The binder covers a surface of helices and a strand near the N-terminus of its target, a toxin from Sphingomonas. Hydrophobic patches lie there among acidic and basic side chains. The binder is an antibody Fv, and residues are numbered sequentially along each chain.

Target: MRLELSREAQADLDDIRDYSVAQFGVPRAIAYLDAVEQAFRRVLDFPEIGAVRPELAGVRSLGCQQHRLFYTVDGETIRIVRILHKAMDVEQWL

Starting design: VH: QVQLQESGPGLVKPSETLSLTCAVSGHSIDYLYYWGWIRQPPGRGLEWIGSISQNGNAYTNPSLKSRATISVDTSKNQFSLKLNSVTAADTAVYYCARERKLTGHIDYWGQGTLVTVSS VL: DIQLTQSPSFLSASVGDRVTIICRASQGITIFLAWYQQKPGKAPKLLIYAIMVLQSGVPSRFSGSGSGTEFTLTISSLQPEDFATYYCQQGRGEPWTFGQGTKVEIK

All structures and outcomes here are computed predictions, with no laboratory measurement behind them. Each round mutates the parent sequence, meaning the best design so far, and is compared with it.

## Round 1: light M52S

Light M52, in CDR-L2, packs against target V26 and P27. The binder bearing M52S is predicted to stick to the target less well than the parent sequence. Serine only grazes V26, and is probably too short and polar to cover this hydrophobic patch.

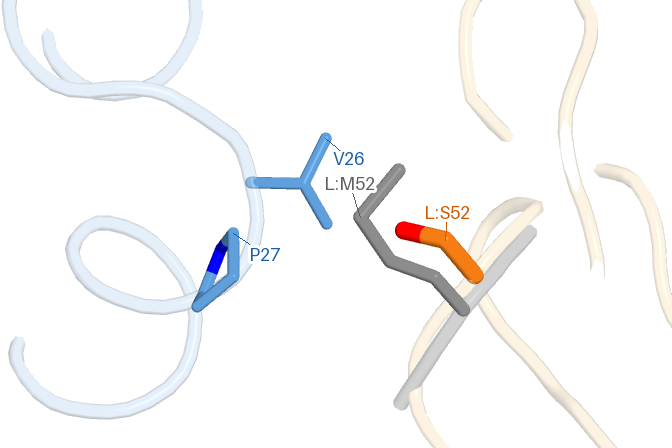
Light M52S beside target V26 and P27, with the old side chain gray, the new one orange and target residues blue. In every panel, a dashed line is a polar contact in that particular model; the description keeps to bonds found in a majority of the models.

## Round 2: heavy R100L

Heavy R100, in CDR-H3, forms salt bridges with target D34 and E37. R100L is likely a large setback. The variant has no reliable pose from which to read contacts, but leucine cannot pair with either acid, a plausible cause of the loss.

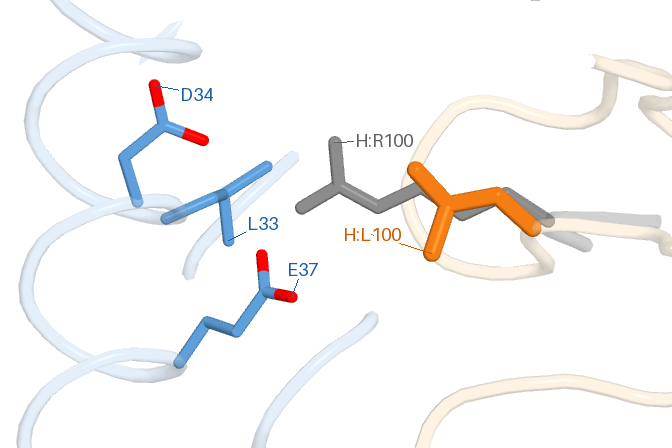
Heavy R100L with target L33, D34 and E37.

## Round 3: heavy L32W

Heavy L32, in CDR-H1, rests against target E37 and F40. L32W is expected to lower affinity for the target. Tryptophan reaches only the same two residues. Meanwhile heavy Y31 leaves target F40, heavy L102 loses its backbone hydrogen bond to target R17, light Y49 leaves target I30, and light R92 approaches the like-charged R17. The bulky indole seems to disturb the interface without finding new partners.

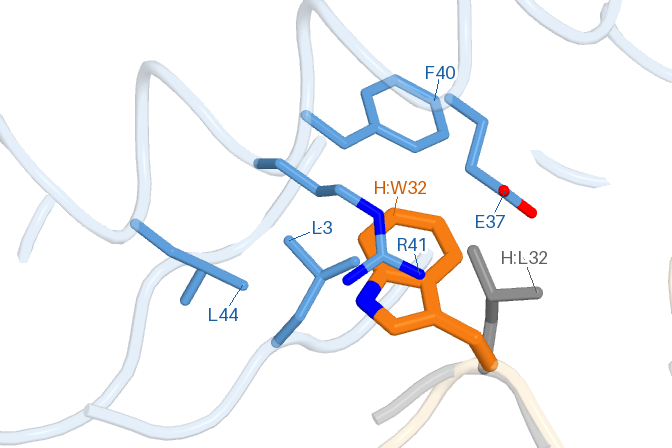
Heavy L32W near target L3, E37, F40, R41 and L44, with the old binder overlaid on the new pose.

## Round 4: light I31T

Light I31, in CDR-L1, lies against target R17 and V21. In this binder, I31T sharply reduces predicted binding, and no trustworthy pose emerges. Threonine keeps isoleucine's branching but is smaller and carries a hydroxyl, which suggests that hydrophobic bulk matters here.

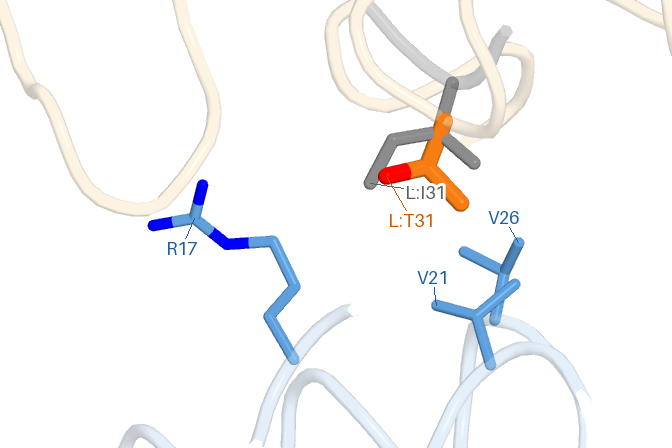
Light I31T with target R17, V21 and V26.

## Round 5: heavy L32F

Heavy L32 still contacts target E37 and F40. When L32F is introduced into the parent sequence, predicted binding improves, and the mutation is carried forward. The pose shifts, and phenylalanine touches target L3, R41 and L44 as well as E37 and F40. Its ring appears to fit a pocket that leucine underfills and tryptophan suits poorly.

The gain comes despite heavy Y31 leaving target F40 and heavy L102 losing both target L13 and its hydrogen bond to R17. Two of those losses also accompany L32W, so they alone are unlikely to explain that round.

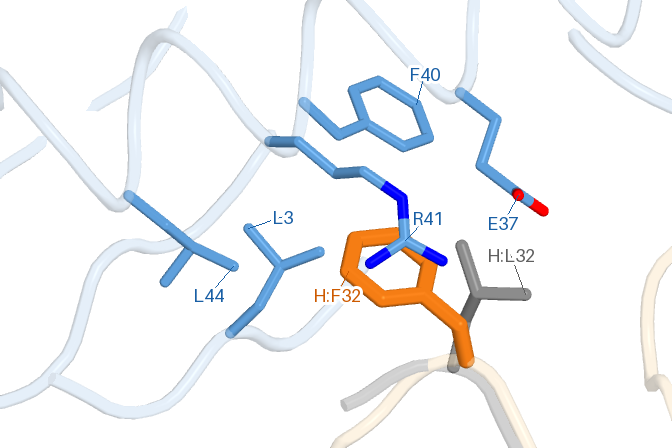
Heavy L32F among target L3, E37, F40, R41 and L44, with the old binder overlaid on the new pose.

## Round 6: heavy Y31D

Heavy Y31, in CDR-H1, now packs against L3 and L5 of the target strand. The binder bearing Y31D is predicted to stick far less well than the parent sequence. Its pose is too uncertain to interpret, though a small, charged aspartate would be a poor substitute for a ring lying on two leucines.

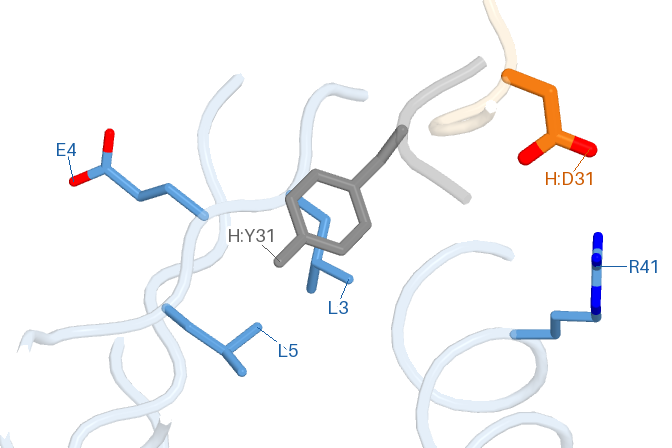
Heavy Y31D near target L3, E4, L5 and R41, with the variant overlaid on the earlier pose.

## Round 7: heavy Q54D

Heavy Q54, in CDR-H2, only brushes target R2 in the parent sequence. Q54D is likely an improvement, and it is kept. Aspartate makes no consistent target contact in this model, so contacts do not explain the gain. A general attraction to the nearby positive R2 is possible.

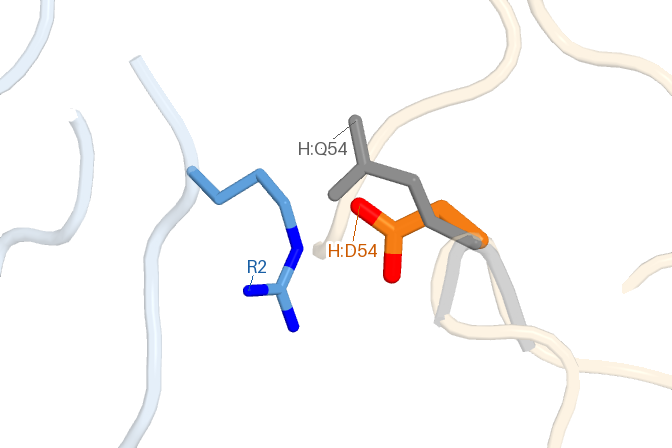
Heavy Q54D beside target R2.

## Round 8: heavy Y31W

Heavy Y31 covers target L3 and L5. Y31W is expected to leave affinity about the same, and tyrosine stays. Tryptophan keeps both leucines and adds target F40, while light I31 regains target V21. Either aromatic ring seems adequate, and the extra contacts bring no clear benefit.

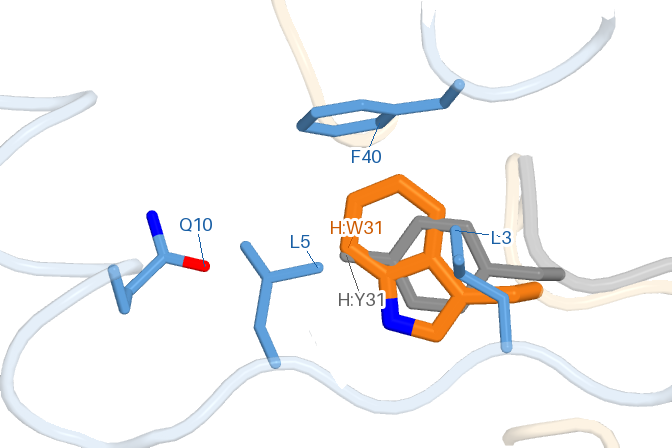
Heavy Y31W with target L3, L5, Q10 and F40.

## Round 9: heavy K101R

Heavy K101, in CDR-H3, has no stable contact with the target. In this binder, K101R reduces predicted binding. Arginine keeps the charge and makes no lasting contact either, so the interface offers no explanation.

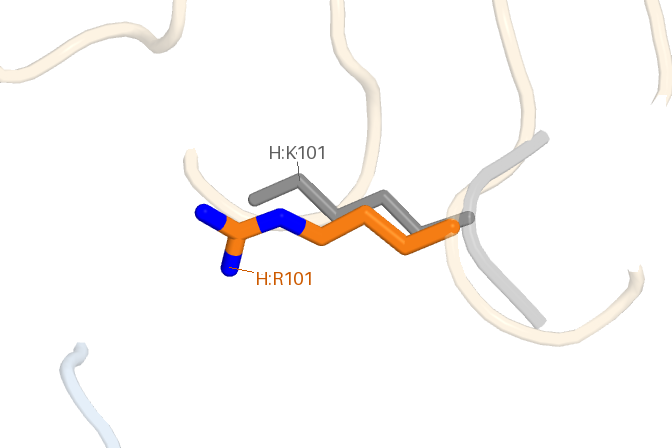
Heavy K101R, with no target residue close enough to draw.

## Round 10: heavy Y31R

Heavy Y31 again starts on target L3 and L5. When Y31R is introduced, predicted binding is greatly weakened. Arginine lies against target E4 instead of the leucines, and heavy F32 loses target L44, although light I31 picks up V21. Together with aspartate and tryptophan, this suggests that the position needs an aromatic surface and tolerates neither charge.

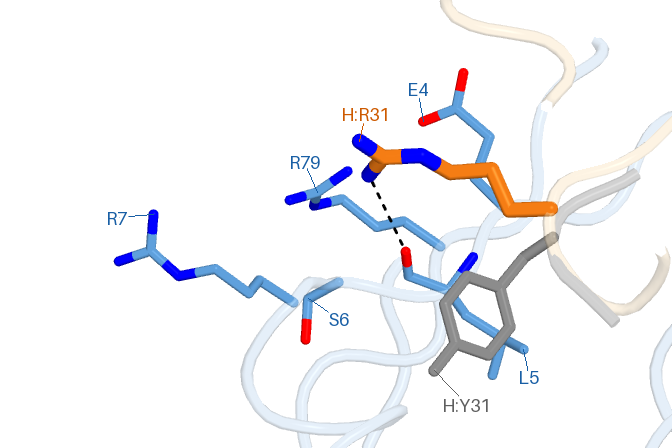
Heavy Y31R near target E4, L5, S6, R7 and R79, with the old binder overlaid on the new pose.

## Round 11: heavy G104S

Heavy G104, in CDR-H3, makes no regular target contact. The binder bearing G104S is predicted to stick about as well as the parent sequence, which is retained. Serine also stays clear of the target, and light I31 again gains target V21. The loop apparently has room for a small side chain.

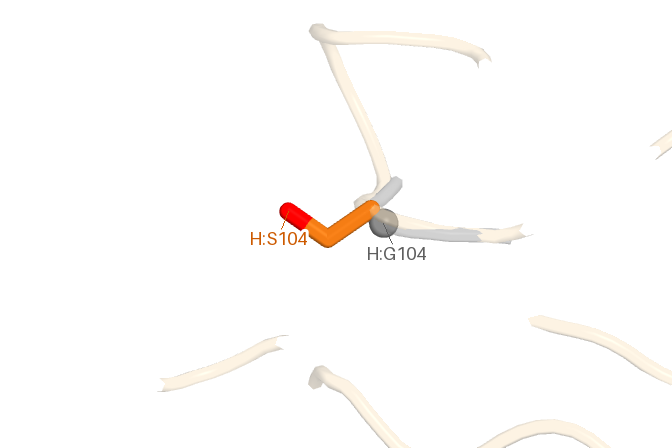
Heavy G104S, with no target residue near enough to show.

## Round 12: heavy N55R

Heavy N55, in CDR-H2, makes only glancing contact with target R2. N55R is likely a setback. Arginine forms a salt bridge with target E4 but also brings its positive charge close to R2. Repulsion may outweigh the new pairing, so a salt bridge has to be judged along with its neighbors.

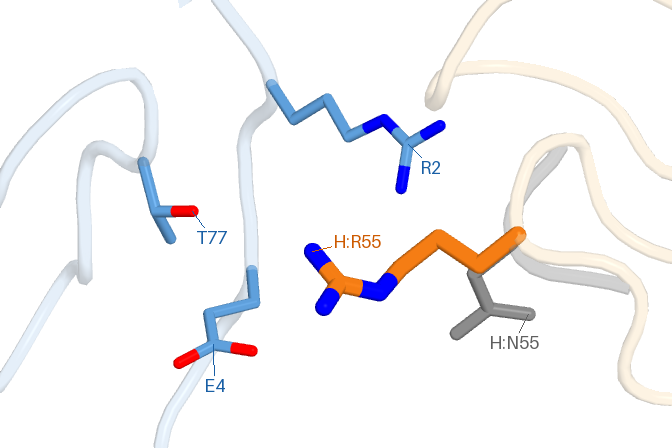
Heavy N55R with target R2, E4 and T77.

## Round 13: heavy R100K

Heavy R100 bridges target D34 and E37. R100K is expected to leave affinity essentially intact, and arginine is retained. Lysine pairs with E37 alone. Set beside the leucine result, this suggests that positive charge matters more than reaching both acids.

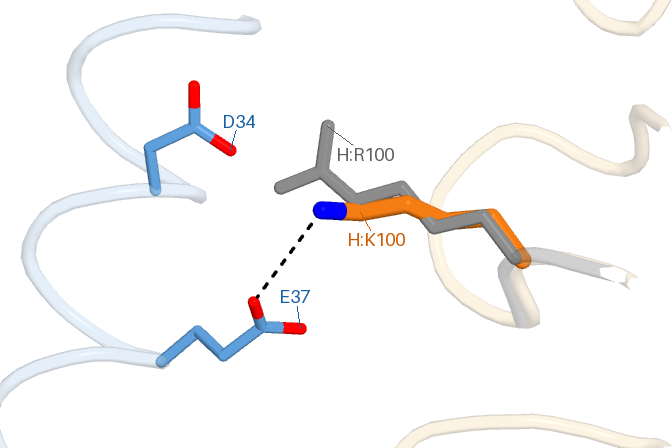
Heavy R100K facing target D34 and E37.

## Round 14: heavy W35Y

Heavy W35, in CDR-H1, has no persistent contact with the target. In this binder, W35Y boosts predicted binding and joins the parent sequence. Tyrosine does not engage the target either. Light I31 gains target V21, but that also happens in neutral and unfavorable rounds, so it is a weak explanation. The smaller ring may help indirectly, by changing how the binder's loops settle.

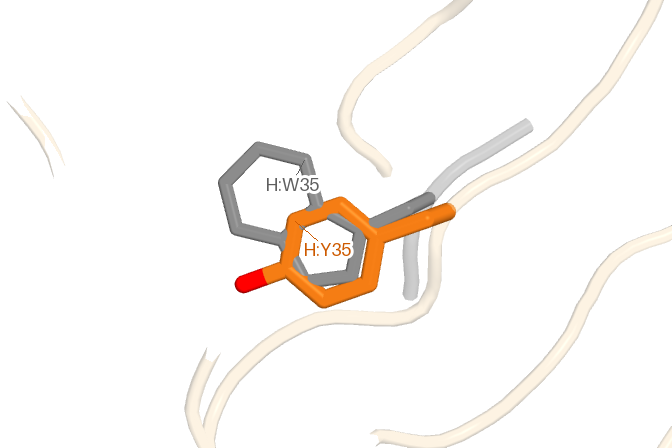
Heavy W35Y, with no target residue within drawing range.

## Round 15: heavy F32S

Heavy F32 sits among target L3, E37, F40, R41 and L44. When F32S is introduced, predicted binding is much weaker. Serine just skims E37 and R41, and heavy Y31 reaching target F40 does not compensate. Leaving this pocket empty probably costs much of the interface's hydrophobic packing.

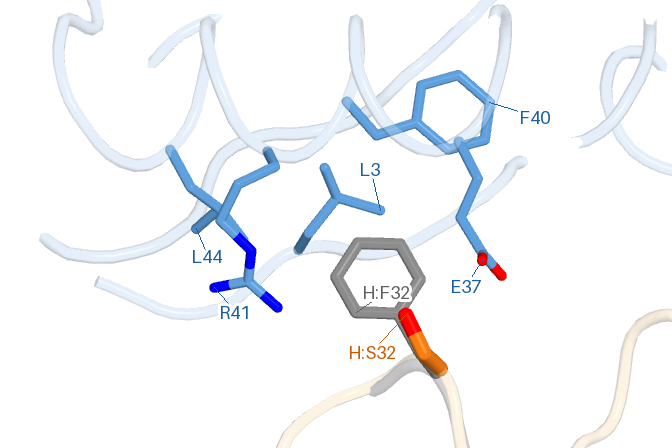
Heavy F32S among target L3, E37, F40, R41 and L44.

## Round 16: heavy Y31W

Heavy Y31 still lies on target L3 and L5, now in a parent sequence carrying heavy W35Y. The binder bearing Y31W is predicted to stick about as well as that parent, so tyrosine remains. Tryptophan again keeps the leucines and adds target F40, supporting the idea that the two rings are interchangeable here.

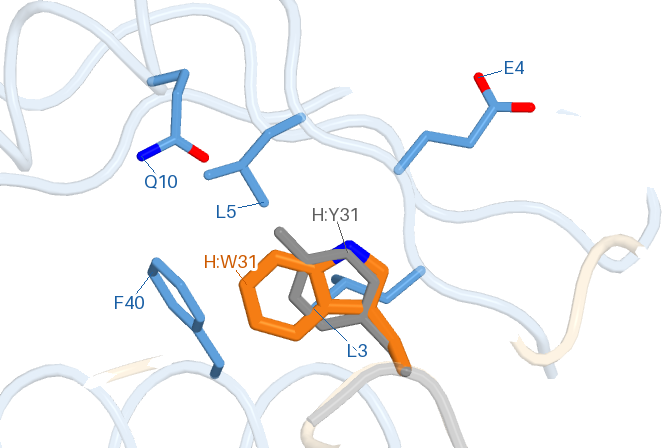
Heavy Y31W with target L3, E4, L5, Q10 and F40.

## Round 17: heavy R100S

Heavy R100 pairs with target D34 and E37. R100S is likely a setback. Serine holds no steady contact with the target, which fits a need for positive charge. The predicted loss is smaller than with leucine, though the parent sequences differ and the comparison is loose.

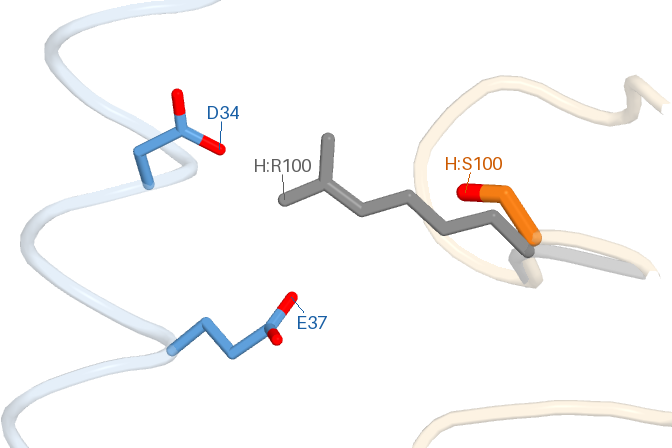
Heavy R100S facing target D34 and E37.

## Round 18: light F32D

Light F32, in CDR-L1, packs against target R17. F32D is expected to lower affinity for the target. Aspartate forms a salt bridge with R17, while light I31 moves off R17 and onto target I30. An aromatic ring can pack along an arginine and attract its charge, and an exposed salt bridge may be worth less than that.

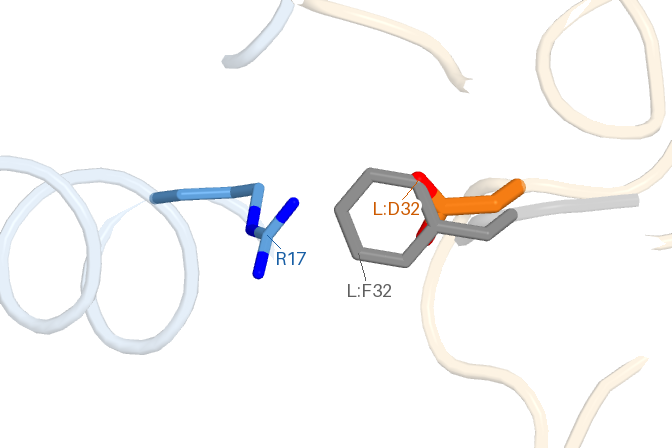
Light F32D beside target R17.

## What the target wants

The best design carries heavy L32F+W35Y+Q54D and is predicted to bind far better than the starting design, with a confidently modelled interface.

Final design: VH: QVQLQESGPGLVKPSETLSLTCAVSGHSIDYFYYYGWIRQPPGRGLEWIGSISDNGNAYTNPSLKSRATISVDTSKNQFSLKLNSVTAADTAVYYCARERKLTGHIDYWGQGTLVTVSS VL: DIQLTQSPSFLSASVGDRVTIICRASQGITIFLAWYQQKPGKAPKLLIYAIMVLQSGVPSRFSGSGSGTEFTLTISSLQPEDFATYYCQQGRGEPWTFGQGTKVEIK

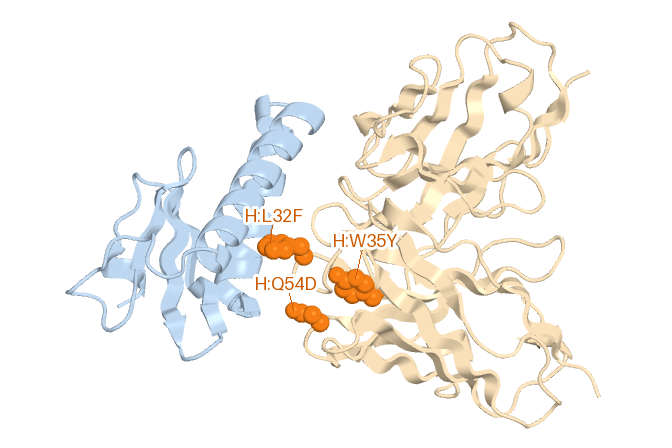
The final complex, with the target pale blue, the binder pale orange and the side chains that differ from the start as orange spheres.

The predictions favor two aromatic residues side by side in CDR-H1. Heavy 32 does best as phenylalanine, filling the pocket of target L3, E37, F40, R41 and L44, and heavy 31 can be tyrosine or tryptophan over target L3 and L5. Heavy 100 needs a positive side chain, arginine or lysine, facing target D34 and E37. On the light chain, the predictions favor hydrophobic packing, with I31 on target R17 and V21, F32 on R17, and M52 on V26 and P27.

Aspartate at heavy 54 and tyrosine at heavy 35 are also favored, for less certain reasons, although the final model shows a backbone hydrogen bond between heavy D54 and target R2. That model also places heavy D30 in a salt bridge with target R41, heavy L102 on target L33 and light A50 on target I30, none of them tested by mutation.

The predictions argue against small polar or charged replacements at the packing positions, tryptophan at heavy 32, a neutral residue at heavy 100, and arginine at heavy 55 or 101. Neither new salt bridge, at heavy 55 or light 32, yields a predicted gain, so the approach they favor is to fit the hydrophobic patches closely and keep a positive charge on the target's acidic pair.